# Variants of a nanobody against a DUF7768 domain-containing protein

The target was a DUF7768 domain-containing protein.

Target sequence: MQLYKTEANMIRVIVETPFKGATPEEQDANIEYARACAHDCIVNHQEAPFLSHLLYTQKGILDDAIQGERQLGIDAGLVWGTVAEATIVYTDRGVSQGMQYGILNAINANRPIFYRSLGHK

Starting nanobody, numbered sequentially along the chain: QVQLQESGGGLVQAGGSLRLSCAASGTIDEIVAIGWYRQAPGKQREWVAGIFSEETTIYADFVKGRFTISRDNAKNTVFLQMNSLKPEDTAVYYCNRLGVPTRNEEEPWGKGTQVTVSS

Modelled complex:
Amino acid sequence: MQLYKTEANMIRVIVETPFKGATPEEQDANIEYARACAHDCIVNHQEAPFLSHLLYTQKGILDDAIQGERQLGIDAGLVWGTVAEATIVYTDRGVSQGMQYGILNAINANRPIFYRSLGHK
Amino acid sequence: QVQLQESGGGLVQAGGSLRLSCAASGTIDEIVAIGWYRQAPGKQREWVAGIFSEETTIYADFVKGRFTISRDNAKNTVFLQMNSLKPEDTAVYYCNRLGVPTRNEEEPWGKGTQVTVSS
Repeated sequence: MQLYKTEANMIRVIVETPFKGATPEEQDANIEYARACAHDCIVNHQEAPFLSHLLYTQKGILDDAIQGERQLGIDAGLVWGTVAEATIVYTDRGVSQGMQYGILNAINANRPIFYRSLGHK
Repeated sequence: QVQLQESGGGLVQAGGSLRLSCAASGTIDEIVAIGWYRQAPGKQREWVAGIFSEETTIYADFVKGRFTISRDNAKNTVFLQMNSLKPEDTAVYYCNRLGVPTRNEEEPWGKGTQVTVSS
């Protein structure tokens, strides 16, 4: 007997959103946006989202300023990519260099990509 | 629904150039990212280049430096400028949304445009 409906209805997805901002305020806005995108995946699309900058870049986990730790976070995110069924790109705040790497990774892995917006049809 | 149609292929000698066009039947700027793909006889379809609505570009390592992707939203068209063509570039060229699986038979693909490079 299944304990969750996720085996039947919920797929694992890599979610691409911007993270780094020109100011601390812009970066905070990107993080709030990433949370809204994760919410949209779970609530409106029955998806299990993974967003590396809502996990690995948290205080006490990895610090991009420490030598080698940026690459460790990238590598760890790529491992999650190997088990994901799709990549979801949220476009409301543009497509950053980090998001472009994620898209290229999905292409090279033959992982389908879906493009979404929270604000518009 | 936005439809994409390829054109601009032809026969060209090695070292020559062609410009391919990907025309949209709807508003192309509603499509965040468009890619060019190609399929040579007996091979799997492969990604060539991509362009985002902000005109940022990405290229497969194999073709970087010889091909340039661009978009003209006023003309509702994406272009692939192909320079220094080689016989191994001979293929049917397709455009589609960037990231569609190249092996997925269920995705809609256009008829493509044939590029033939003679030695």

All structures and effects on binding described here were computed, not measured.

Round 1. The mutation G99R, in the nanobody's CDR3, gave a much poorer predicted binder than the starting design. The glycine had made only glancing contact with target residues I107, R111, P112 and I113, and the arginine variant could not be placed reliably on the target. A loop passing so close to the surface probably had little room for a long, charged side chain. The starting sequence remained the working design.

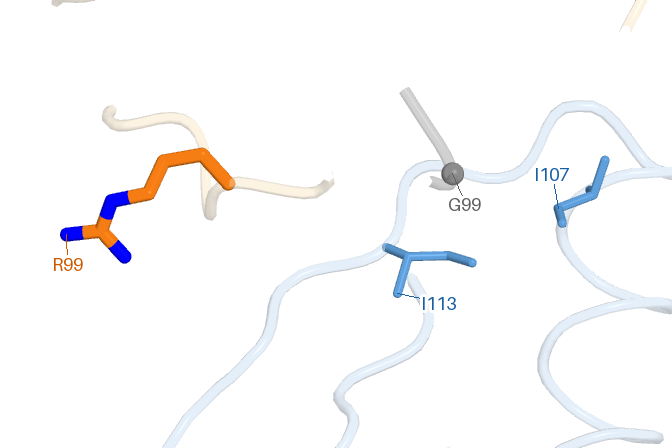
G99R overlaid on the earlier pose beside target I107 and I113, with the old side chain in gray, the new one in orange and target residues in blue. Dashes in these pictures mark polar contacts in a single prediction; some don't hold up in repeat predictions, and the text doesn't count them.

Round 2. The predicted effect of L98W, one position earlier in CDR3, was negative. The leucine had rested against I107 on a target helix while its backbone formed a hydrogen bond to Y115 on a target strand. With tryptophan, no dependable binding geometry emerged, which suggested that the broad, rigid indole fitted badly in a space suited to a smaller aliphatic group. L98 was retained.

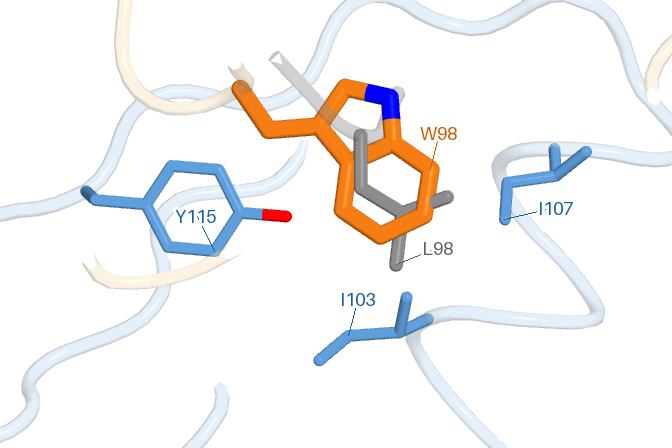
L98W superimposed on the earlier pose, with target I103, I107 and Y115.

Round 3. P101Y, also in CDR3, left predicted binding essentially unchanged. Proline and tyrosine both lay against target P112. The larger ring and its hydroxyl apparently added nothing useful to a contact that proline already supplied, and the mutation was not carried forward.

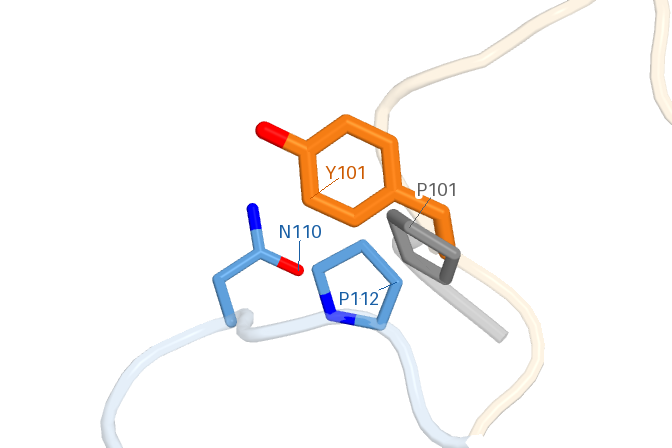
P101Y near target N110 and P112.

Round 4. With E54D in CDR2, the nanobody was a much better predicted binder. The glutamate had only brushed V95 in a target loop, whereas the aspartate formed a hydrogen bond to Q100 in a target helix. Both side chains carry a carboxylate, so the gain probably came from geometry: being one methylene shorter, aspartate may have let CDR2 settle more comfortably against the glutamine. E54D entered the working design.

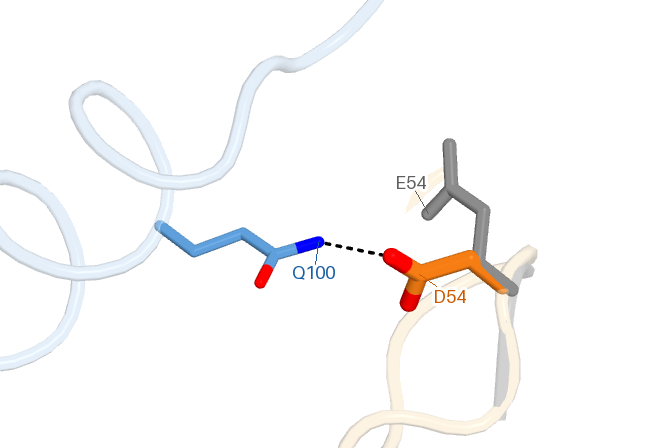
E54D and target Q100, with the previous nanobody overlaid on the new pose.

Round 5. F52N, in CDR2, had a strongly negative predicted effect. The phenylalanine ring had lain across target Q100 and I103, about one helical turn apart, and the asparagine variant had no well-defined position on the target. A small polar amide presumably could not replace the wide nonpolar face that had covered this part of the helix. The working design kept F52.

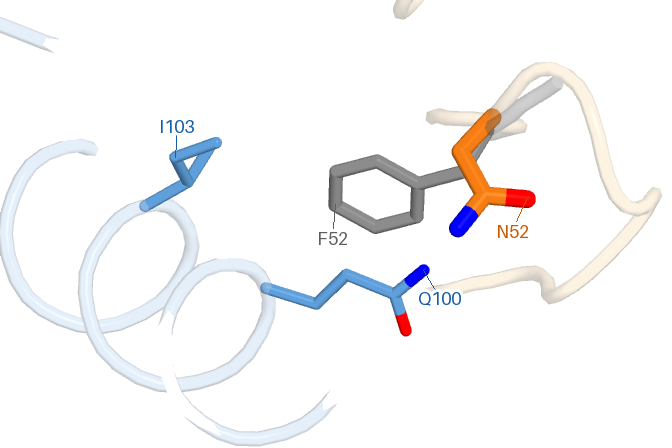
F52N placed on the earlier pose, next to target Q100 and I103.

Round 6. The CDR3 mutation T102E produced a better predicted binder. Neither threonine nor glutamate made a persistent contact with the target in this comparison, so the contacts did not explain the gain. An effect of the added negative charge, or a change in the loop's preferred shape, was possible. The working design became E54D/T102E.

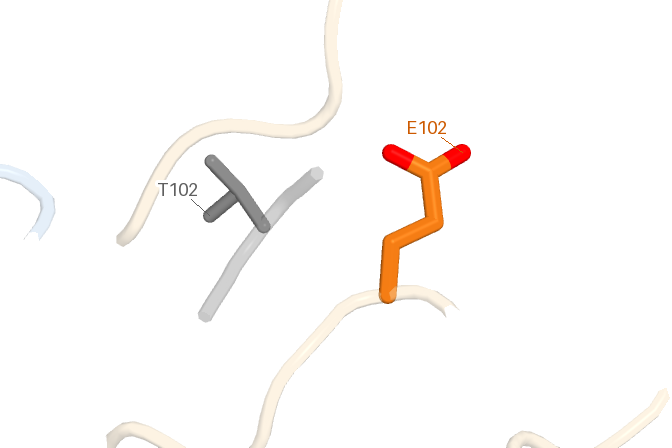
T102E, with the previous nanobody overlaid on the new pose and no target residue close enough to draw.

Round 7. The F52L variant, altered in CDR2, was a far poorer predicted binder than the working design. Phenylalanine had packed against target Q100 and I103, but with leucine the arrangement of the complex became uncertain. Since leucine is also nonpolar, hydrophobicity alone seemed insufficient here, and the size or flatness of the aromatic ring probably mattered. The mutation was set aside.

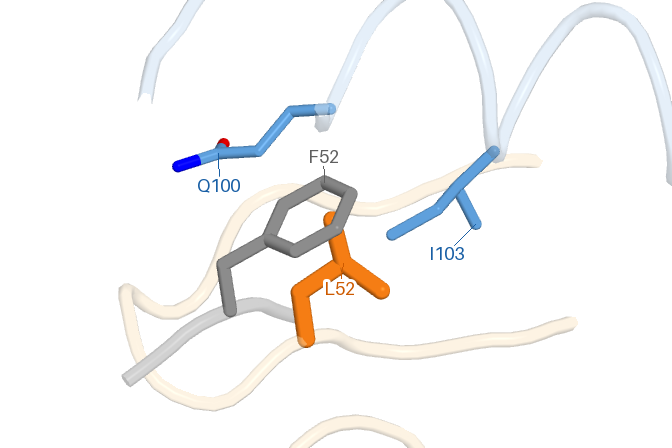
F52L with target Q100 and I103.

Round 8. R97T, at the start of CDR3, was about neutral for predicted binding. Arginine had leaned on target Y115, and threonine did the same. That a short, uncharged residue could stand in suggested that neither the reach nor the positive charge of arginine contributed much at this position. R97 stayed in the working design.

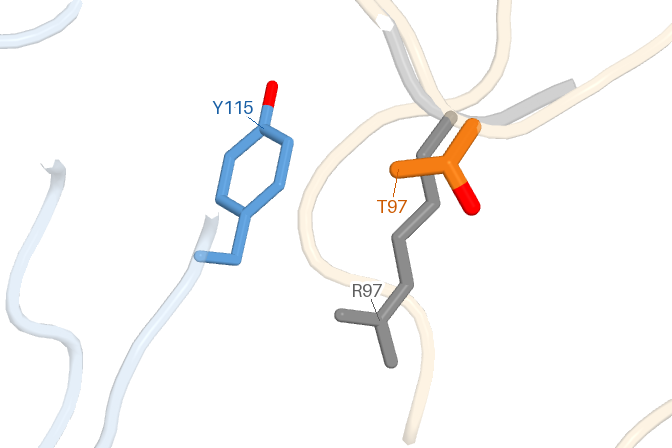
R97T beside target Y115.

Round 9. For L98E in CDR3, the predicted effect was large and negative. In the working design, the leucine contacted both I103 and I107 of the target and kept its backbone hydrogen bond to target Y115. The glutamate variant yielded no trustworthy model of the complex. Setting a carboxylate against these isoleucines would strip it of water without offering a polar partner, a likely reason for the loss. The mutation was dropped.

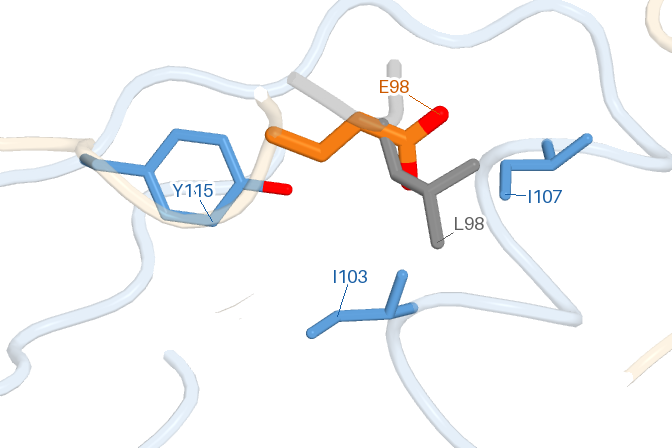
L98E overlaid on the earlier pose among target I103, I107 and Y115.

Round 10. V32I, in CDR1, made the nanobody a poorer predicted binder. Valine had fitted against the target's loop residues T91 and V95 and its strand residue Y115. Isoleucine preserved the loop contacts but lost the one with the tyrosine. The extra carbon may have shifted the side chain or its loop away from the strand, so that a larger residue engaged less of the site. V32 was kept.

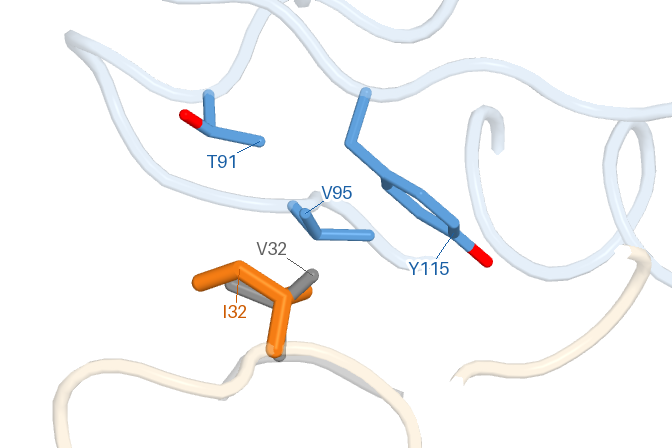
V32I with target T91, V95 and Y115.

Round 11. The predicted effect of L98I, in CDR3, was positive. Isoleucine retained the packing with target I107 and the backbone hydrogen bond to target Y115, although it gave up leucine's contact with target I103. The wider change lay further along the loop, where nanobody V100 gained main-chain hydrogen bonds to the backbone of target I113 and Y115 and came to rest on target F114. In exchange, nanobody G99 lost its backbone bond to target I113, and nanobody V32 and R97 lost their packing with target T91 and Y115, respectively. Beta-branched residues favor an extended backbone, so isoleucine may have helped CDR3 align with the target strand. The working design became E54D/L98I/T102E.

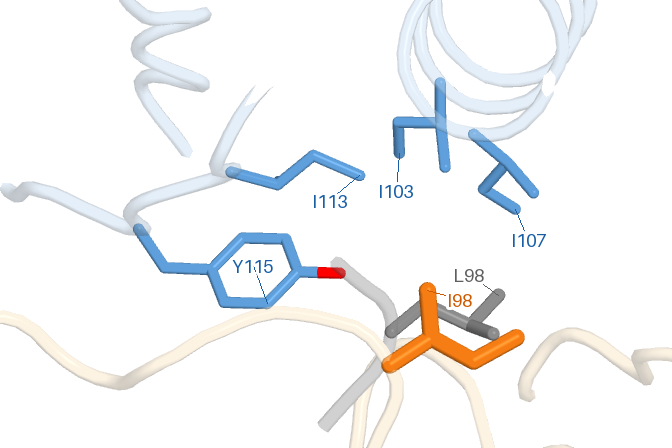
L98I among target I103, I107, I113 and Y115.

Round 12. Introducing F52Q into CDR2 gave a much poorer predicted binder. The ring had still been covering target Q100 and I103, and no reliable placement was found for the glutamine variant. Glutamine reaches further than asparagine but is flexible and polar. Taken with F52N and F52L, the result pointed to a need for a broad aromatic surface against the helix, and F52 was again retained.

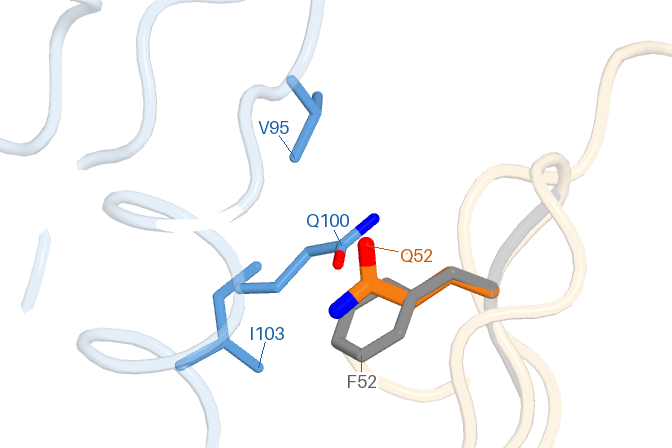
F52Q superimposed on the earlier pose, with target V95, Q100 and I103.

Round 13. P101A in CDR3 made no appreciable difference to predicted binding. By this stage the proline only grazed target Y115, as did the alanine that replaced it. With tyrosine also tolerated earlier, the position appeared to depend on neither a particular side-chain contact nor the rigidity of proline. The working design was left as it was.

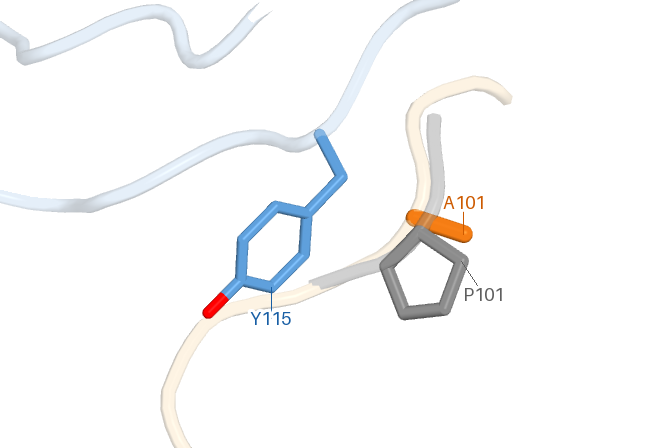
P101A near target Y115.

Round 14. D54E, which restored the starting residue in CDR2, had a negative predicted effect. This time glutamate formed a hydrogen bond to target Q100, just as aspartate did, but nearby nanobody T56 no longer packed against that glutamine. The hydrogen bond alone therefore did not account for the preference for aspartate. More plausibly, the shorter side chain made the bond while holding the rest of CDR2 close to the helix. D54 was kept.

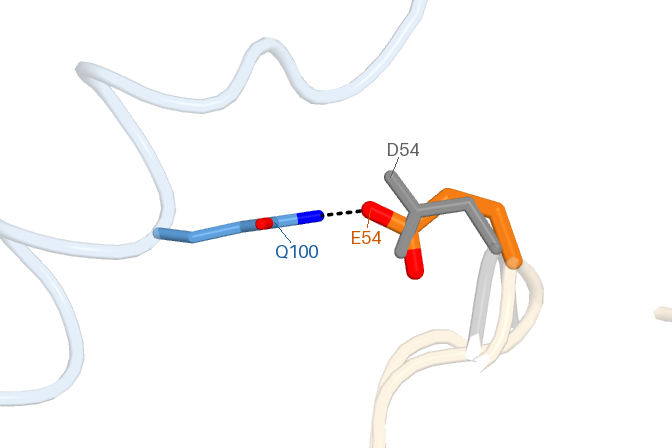
D54E beside target Q100.

Round 15. The nanobody carrying R103N in CDR3 was a poorer predicted binder. Neither arginine nor asparagine contacted the target consistently, yet the interface changed elsewhere. Nanobody V100 lost its backbone hydrogen bonds to target I113 and Y115 and its packing with target F114. The contacts given up in round 11 returned, with nanobody V32 against target T91, R97 against target Y115, and G99 bonded to the backbone of target I113. The arginine thus seemed to act indirectly, perhaps by supporting the loop shape that paired V100 with the strand. The mutation was not adopted.

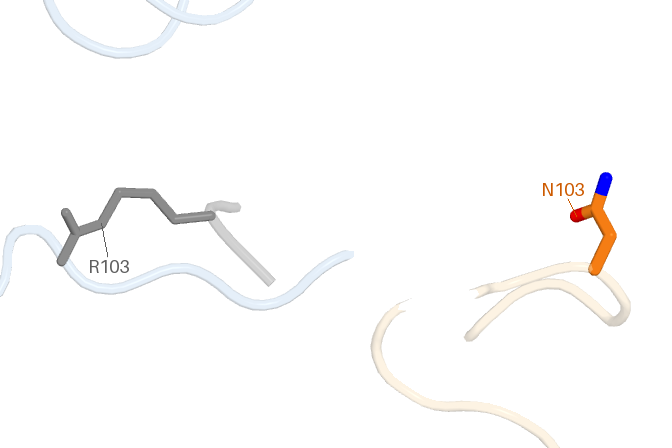
R103N, with the previous nanobody superimposed on the new pose and no target residue within drawing range.

Round 16. For R103Q, at the same CDR3 position, the predicted effect was strongly negative. Glutamine, like arginine, had no lasting contact with the target, and nanobody V100 again lost its interactions with target I113, F114 and Y115. Instead, nanobody R97 met target Y115, G99 bonded to the backbone of target I113, and P101 lay against target P112. Both neutral amides disrupted the same pairing, suggesting that the charge or length of arginine helped organize CDR3. The contacts did not show why glutamine cost more than asparagine. R103 remained in the working design.

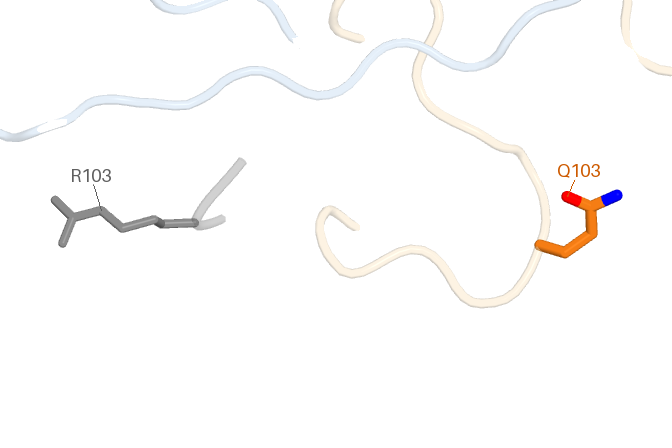
R103Q, with the previous nanobody overlaid on the new pose and no target residue near enough to show.

The best design in the series was E54D/L98I/T102E, a much better predicted binder than the starting nanobody, with a confidently modelled interface.

Final sequence: QVQLQESGGGLVQAGGSLRLSCAASGTIDEIVAIGWYRQAPGKQREWVAGIFSDETTIYADFVKGRFTISRDNAKNTVFLQMNSLKPEDTAVYYCNRIGVPERNEEEPWGKGTQVTVSS

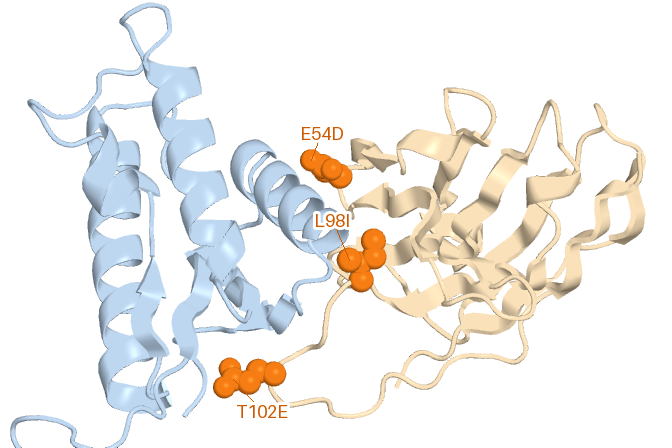
The whole final complex, with the target in pale blue, the nanobody in pale orange and the side chains that differ from the start as orange spheres.

The predictions favored a binder that covered the target's helical face from Q100 to I107 and paired with its strand from I113 to R116. On the helix, they called for an aromatic ring at nanobody position 52, against target Q100 and I103, and an aliphatic side chain at position 98, preferably isoleucine, against target I107. Nanobody W47 packed with target L104 and I107, and nanobody I58 with L104, although neither position was varied. Target Q100 was best served by the short carboxylate of D54, with T56 adding packing and a hydrogen bond. In CDR1, the compact V32 suited the space by target V95 and Y115.

Along the strand, the favored recognition ran largely through the backbone. Nanobody V100 paired with target I113 and Y115 and rested on F114, while in the final model nanobody E102 also bonded to the backbone of target Y115 and packed against R116. Glutamate was preferred to threonine at position 102, and arginine was preferred at nanobody position 103 despite having no steady contact of its own. Positions 97 and 101 tolerated the substitutions tried. The predictions weighed against a nonaromatic residue at 52, a longer side chain at 32 or 54, bulk or negative charge at 98, arginine in place of G99, and a neutral amide in place of R103.